# A helical minibinder against an XRE-family regulator from Promicromonospora thailandica

The binder covers a mostly helical surface near the C-terminus of the target, a DNA-binding transcriptional regulator with an XRE-family helix-turn-helix domain. Leucine, valine, proline and phenylalanine form a nonpolar patch there, bordered by lysines and arginines. The first two helices of the 69-residue binder lie across it.

Target sequence: MGMEQQTVGGETVTLAEYVDLKRRRRSLTWEQLATVVGVRYETLVEWRKENWGPIRLKQAVVLAKALDMDPRRFFEDAA

Starting binder: SEEEKIDRIIEIVDEAEKEIEKKAKKKGKKGEEYYDEMQRKLAKPLKAALDGEINLEELKEAFDKIISQ

The predicted pose of the binder on its target:
């Protein structure tokens, strides 16, 4: 197992699941989200596969702003 | 005002990432490893700024210190 988990409304989800939840709440397709962040769709697909691990600081803040989420979620493992 | 703070943070982060990219290129080491390490080091003061624990000037100073070290 060993997957990192997050809590949303009393449920435990991965970061990737949390991002997907926020995307759906804002009614954005993954393609629209890639456009907003300024990356290719395939780049976003790669990030999703790796539980957002390759995302860089600027991109993380931009993505979080677009999704109305806390960008610190991307930095929880920085310790 | 909160949106303006986030936009300013984005500018500060963008400038820092450009600087560490230039340093990675000049070091002649595996630039990827240096870049990844700097990303992890910058995340902490970024969190502090987003928490309101430090202001934007303090954020920029923290980034400059990390990058210059």
């Amino acid at each position: 197992m060993g997957m990192e988990q997050q809590t949303v409304g009393g449920e435990t989800v991965t970061l990737a699941e949390y991002v997907d939840l926020k995307r759906r709440r804002r009614s954005l397709t993954w393609e629209q989200l890639a456009t907003v962040v300024g990356v290719r769709y395939e780049t976003l697909v790669e990030w999703r596969k790796e539980n957002w691990g390759p995302i860089r600081l600027k991109q993380a803040v931009v993505l979080a702003k677009a999704l109305d989420m806390d960008p610190r979620r991307f930095f929880e493992d920085a310790a | 005002s909160e949106e303006e703070k986030i936009d300013r943070i984005i500018e500060i982060v963008d400038e820092a990432e450009k600087e560490i990219e230039k340093k990675a290129k000049k070091k002649g080491k595996k630039g990827e490893e240096y870049y990844d390490e700097m990303q992890r080091k910058l995340a902490k003061p970024l969190k502090a700024a987003l928490d309101g624990e430090i202001n934007l000037e303090e954020l920029k100073e923290a980034f400059d210190k990390i990058i210059s070290q």

Every structure and binding effect described here is a computational prediction, with no measurement behind it. Each variant carries replacements in the binder and is compared with the parent, the best design up to that point.

## Nonpolar positions on the first and second helices

The binder with Val13 to Trp is predicted to underperform the parent by a wide margin. Val13, on the first helix, rests against the target's Leu57 and Lys58. The variant cannot be placed reliably on the target, which suggests that an indole ring is too large for this space.

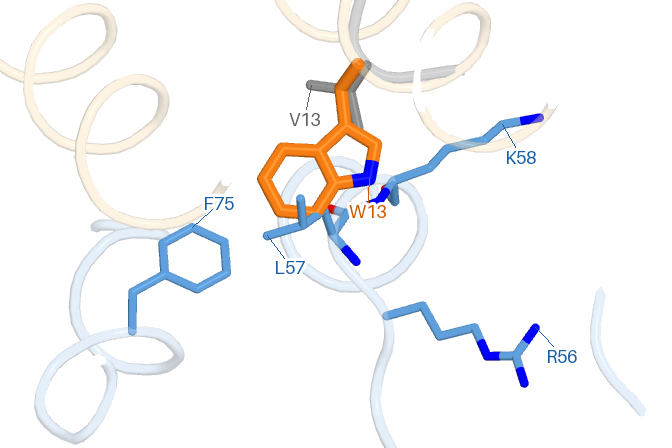
Val13 to Trp, overlaid on the parent's pose near target Arg56, Leu57, Lys58 and Phe75, with the old side chain gray, the new one orange and target residues blue. In every panel, a dashed line is a polar contact in that particular model; the discussion ignores those that don't recur across predictions.

When Leu46 to Asp and Leu50 to Tyr are applied together, contact with the target should weaken sharply. Both sit on the second helix, where Leu46 covers target Leu57 and Phe75, and Leu50 meets target Pro71 and Arg72. No dependable pose emerges. Burying a carboxylate against nonpolar side chains is a likely cost, though the tyrosine may also contribute.

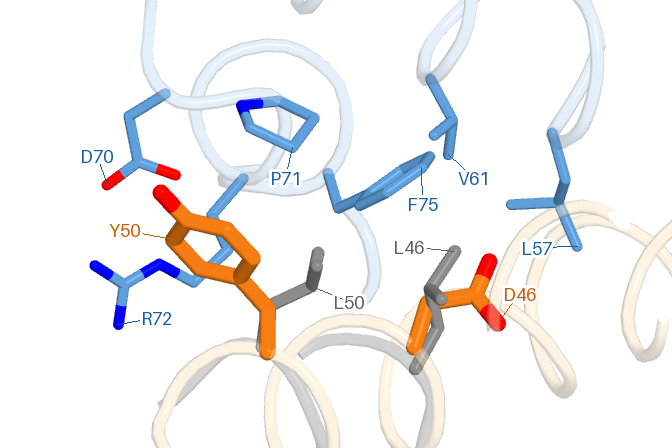
Leu46 to Asp and Leu50 to Tyr, overlaid on the parent's pose near target Leu57, Val61, Pro71, Arg72 and Phe75.

## The first helix along Lys65, Lys58 and Leu57 of the target

When Glu3 to Asp and Ile6 to Lys are modeled, the complex is destabilized. In the parent, both residues graze target Lys65, and Ile6 also brushes target Val61. The variant's placement is uncertain, but a new positive charge near Lys65 could be repelled.

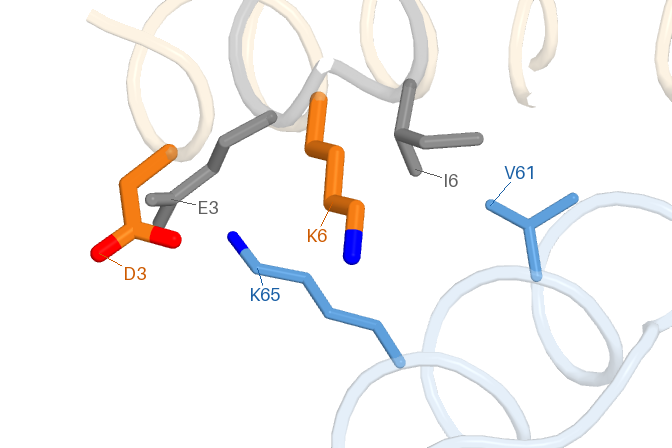
Glu3 to Asp and Ile6 to Lys beside target Val61 and Lys65.

Bearing Glu3 to Ala, the binder is expected to bind with about the same strength. Alanine gives up the faint contact with target Lys65 and makes no lasting one of its own, so the glutamate seems to contribute little.

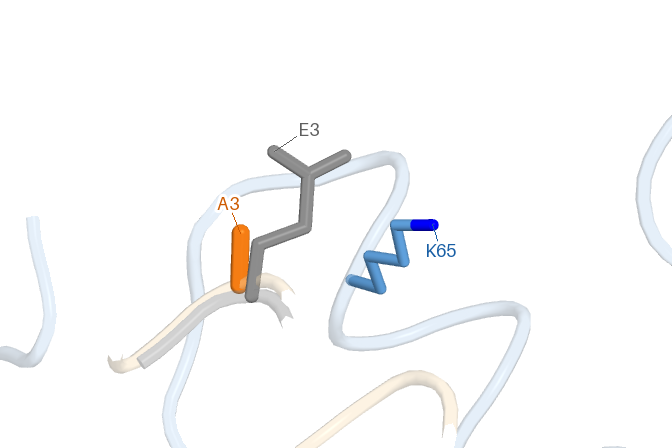
Glu3 to Ala beside target Lys65.

The binder with Asp14 to Arg is predicted to fall far behind the parent. Asp14 lies against target Lys58 and forms a salt bridge with it, whereas the variant has no trustworthy pose. The charge reversal probably turns that attraction into repulsion.

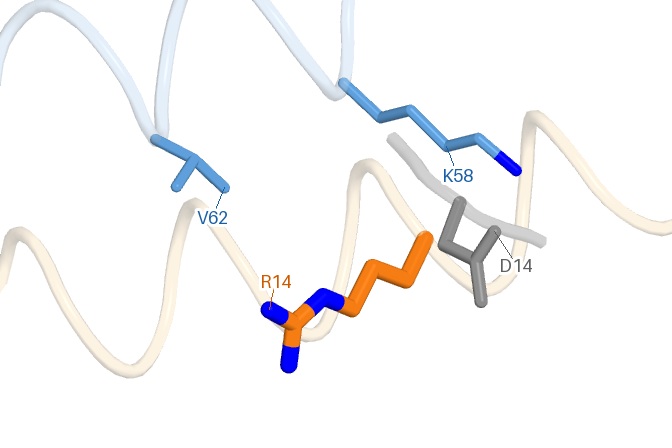
Asp14 to Arg near target Lys58 and Val62.

When Val13 to Ile is applied, contact with the target should strengthen greatly. Isoleucine keeps the contacts with target Leu57 and Lys58 and also reaches Val61. Its extra carbon appears to fill a small nonpolar gap, outweighing some lost packing by the binder's Gln39, Lys47 and Asp51. This variant becomes the parent.

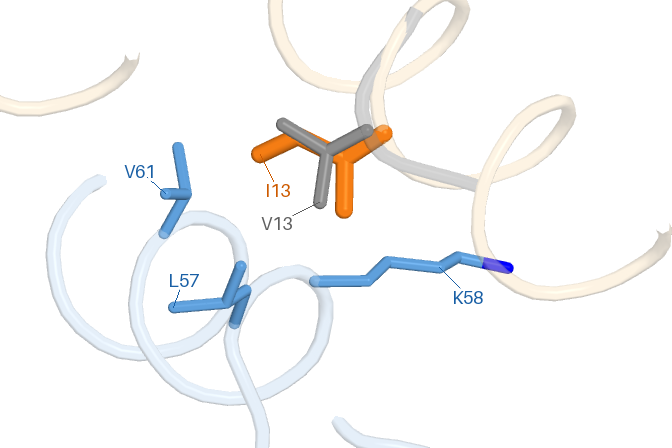
Val13 to Ile among target Leu57, Lys58 and Val61.

When Ile13 to Tyr is modeled, the complex is severely destabilized. The close fit against target Leu57, Lys58 and Val61 gives way to an uncertain pose. Together with the tryptophan result, this suggests room for a branched aliphatic side chain but not for a large aromatic ring.

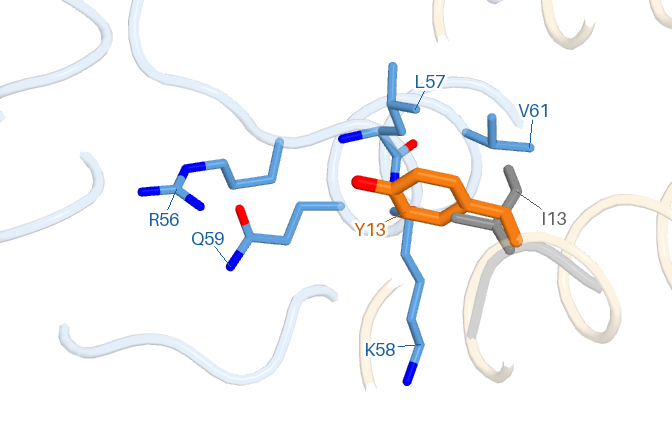
Ile13 to Tyr, overlaid on the parent's pose near target Arg56, Leu57, Lys58, Gln59 and Val61.

## Both sides of the target's Leu57

Bearing Gln39 to Ser and Ala43 to Lys on the second helix, the binder is predicted to bind more strongly. Gln39 lies against target Arg56 and hydrogen-bonds to the Leu57 backbone, while serine only skims Leu57. Ala43 hardly reaches target Leu57 and Ala78, but lysine rests on both and forms a salt bridge with Asp77. Elsewhere, binder Glu3 settles against target Lys65, and binder Tyr35 gains a hydrogen bond to target Arg56. The lysine's reach is a plausible benefit, although neither replacement is tested alone. Both carry forward.

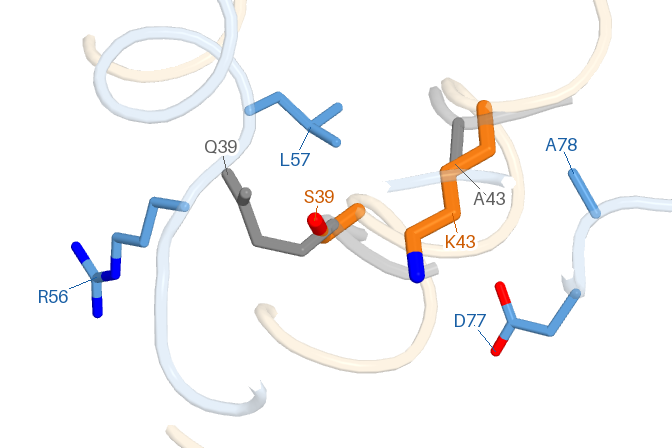
Gln39 to Ser and Ala43 to Lys near target Arg56, Leu57, Asp77 and Ala78.

The binder with Asp14 to Tyr and Glu17 to Lys is predicted to do much worse than the parent. The pair removes both the salt bridge to target Lys58 and the hydrogen bonding from Glu17 to the backbone of target Leu57 and Lys58. No reliable pose results. Backbone amides at the start of a helix suit a carboxylate, which lysine cannot imitate, but either replacement could account for the loss.

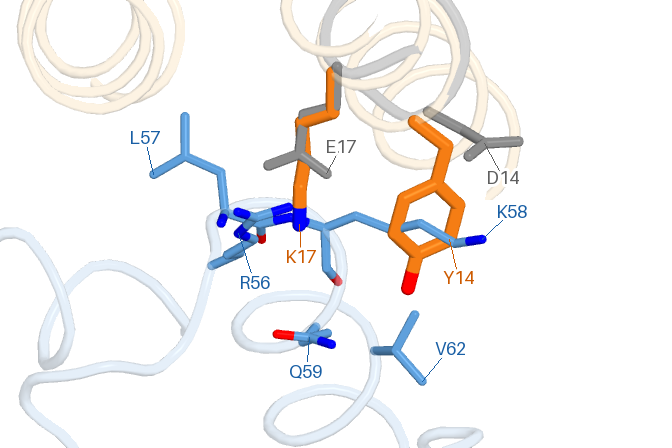
Asp14 to Tyr and Glu17 to Lys, overlaid on the parent's pose near target Arg56, Leu57, Lys58, Gln59 and Val62.

## The Arg72 and Lys65 edges of the target

When Leu50 to His and Asp51 to Pro are applied, contact with the target should weaken. Leu50 covers target Pro71, Arg72 and Phe75, and Asp51 forms a salt bridge with Arg72. In the variant, His50 has only a backbone hydrogen bond with Arg72, and Pro51 grazes target Asp70 and Arg72. The binder shifts, losing its contacts with target Lys65 and bringing its Glu3 near the like-charged target Asp68. Lost nonpolar cover and a proline in the helix may both matter.

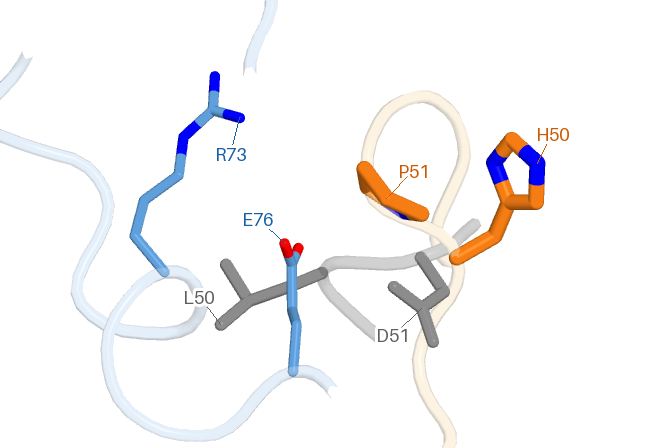
Leu50 to His and Asp51 to Pro near target Arg73 and Glu76, with the parent overlaid on the new pose.

When Asp7 to Leu and Asp51 to Pro are modeled, the complex is destabilized. The salt bridges from Asp7 to target Lys65 and from Asp51 to target Arg72 both disappear. Leu7 just reaches target Asp68, and Pro51 makes no lasting contact. The pose shifts again, taking binder Ile10 off target Lys58. Proline is common to both shifted variants and is a reasonable suspect, though it is never isolated.

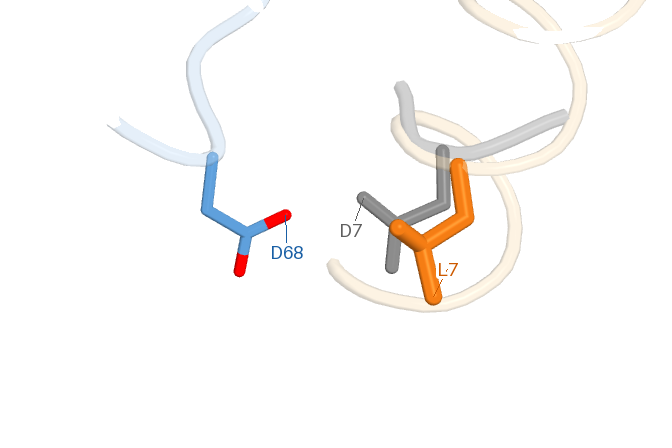
Asp7 to Leu near target Asp68, with the parent overlaid on the new pose.

## The second helix and outlying positions

Bearing Tyr35 to Asn and Leu46 to Val, the binder is expected to bind far less strongly. Asparagine loses the tyrosine's packing and hydrogen bond with target Arg56. Valine still meets target Leu57 and Phe75, though it is shorter and less suited to a helix. Binder Glu17 and Lys43 also lose their hold on target Leu57, and the Lys43 salt bridge opens, suggesting a wider loosening.

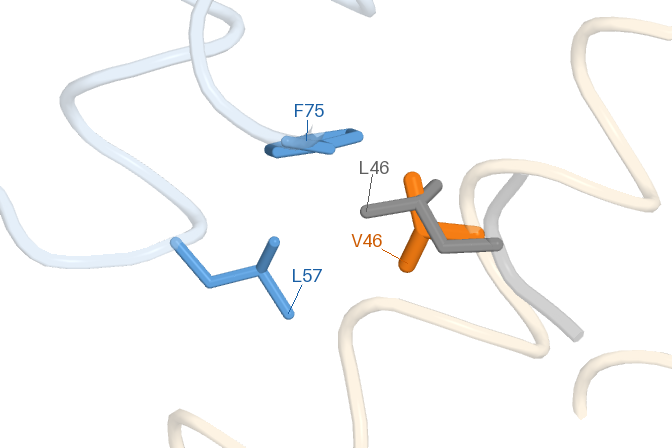
Leu46 to Val against target Leu57 and Phe75.

The binder with Ser68 to Ala is predicted to roughly match the parent. This position is on the third helix, and neither side chain engages the target. The salt bridge from binder Lys43 to target Asp77 disappears at no evident cost, so it may count for little.

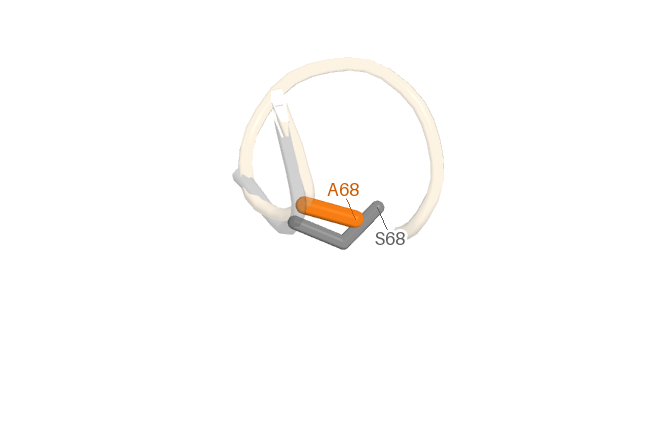
Ser68 to Ala, with no target residue close enough to draw.

When Glu3 to Leu is applied, contact with the target should stay essentially unchanged. Leucine leans on target Lys65 as glutamate does, again suggesting that a negative charge is unnecessary here.

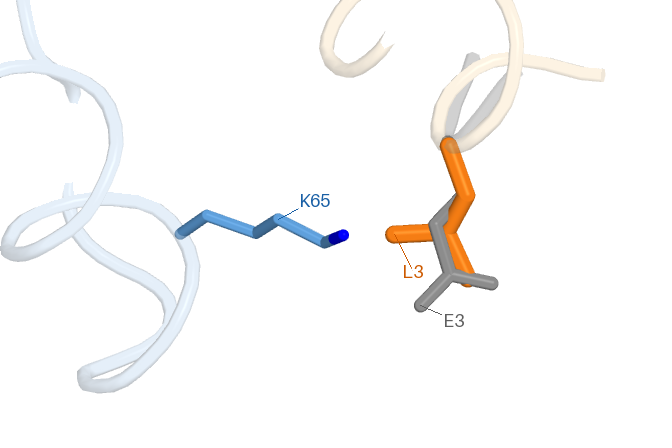
Glu3 to Leu beside target Lys65.

When Ser39 to Leu and Leu50 to Met are modeled, the complex is strongly destabilized. Leu39 lies against target Arg56, whereas serine only skims Leu57. Methionine keeps the leucine's contacts with target Pro71, Arg72 and Phe75 and adds a backbone hydrogen bond with Arg72. These local contacts do not explain the result. Losses elsewhere may contribute, including the hydrogen bond from binder Glu17 to the target's Leu57 backbone.

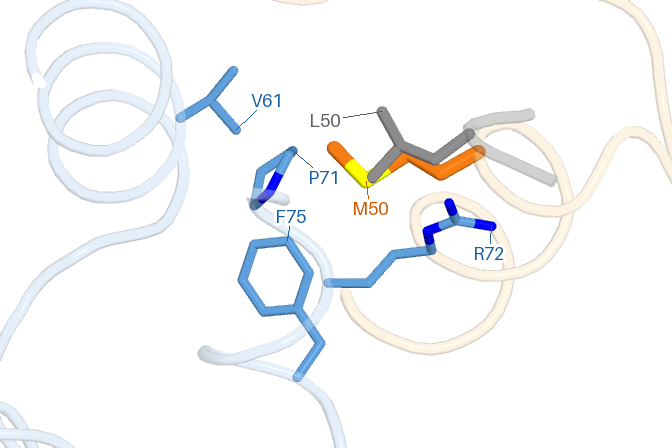
Leu50 to Met among target Val61, Pro71, Arg72 and Phe75.

Bearing Glu3 to Ser and Asp51 to Ser, the binder is predicted to bind more strongly. Ser3 hydrogen-bonds to target Lys65, where glutamate merely rests against it. Ser51 gives up the salt bridge with target Arg72 and only brushes that residue. Binder Tyr35 loses its hydrogen bond to target Arg56, and binder Lys43 leaves target Asp77 and Ala78. The new hydrogen bond may help, but the contacts do not fully explain the gain, and neither serine can be credited alone. Both are kept.

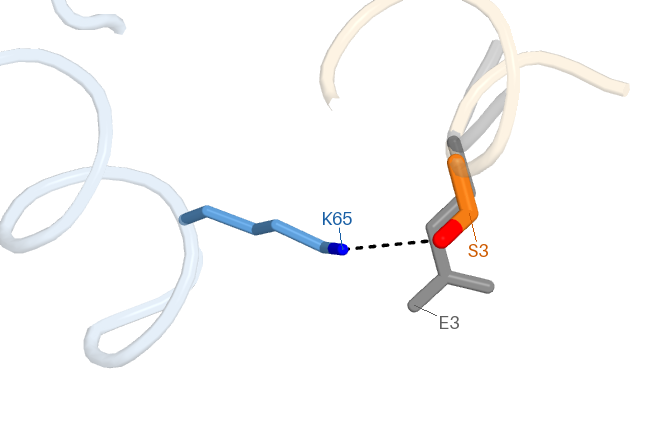
Glu3 to Ser beside target Lys65.

## The interface as a whole

The best design carries Glu3 to Ser, Val13 to Ile, Gln39 to Ser, Ala43 to Lys and Asp51 to Ser. It is predicted to bind far better than the starting binder, and its interface is modeled with confidence.

Final binder: SESEKIDRIIEIIDEAEKEIEKKAKKKGKKGEEYYDEMSRKLKKPLKAALSGEINLEELKEAFDKIISQ

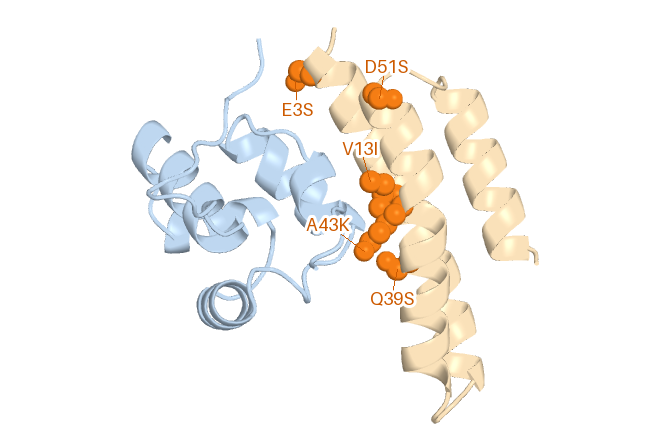
The final complex, with the target pale blue, the binder pale orange and side chains that differ from the start shown as orange spheres.

The predictions favor closely fitted aliphatic side chains over the target's nonpolar patch. Binder Ile10 and Ile13 cover target Val61 and the stem of Lys58, while binder Ile13, Leu42, Lys43 and Leu46 surround target Leu57. Binder Lys43, Leu46, Lys47 and Leu50 extend that cover across target Phe75, Pro71 and Arg72. Isoleucine at position 13 is the clearest single gain. The leucines at 46 and 50 look worth keeping, although they are only ever replaced alongside another residue.

Around the patch, the predictions favor acidic partners for the basic rim and the exposed backbone. Binder Asp14 pairs with target Lys58, Asp7 with Lys65, and Glu17 with the backbone of Leu57 and Lys58. In the final model, target Arg56 forms a salt bridge with binder Glu21 and lies against binder Tyr35. Binder position 3 tolerates varied side chains, and serine is acceptable at 39 and 51, so the salt bridge to target Arg72 appears dispensable.

The predictions argue most directly against large aromatics at binder position 13 and a positive charge at 14. On the weaker evidence of paired replacements, they also disfavor lysine at 6 or 17, a carboxylate at 46 and proline at 51.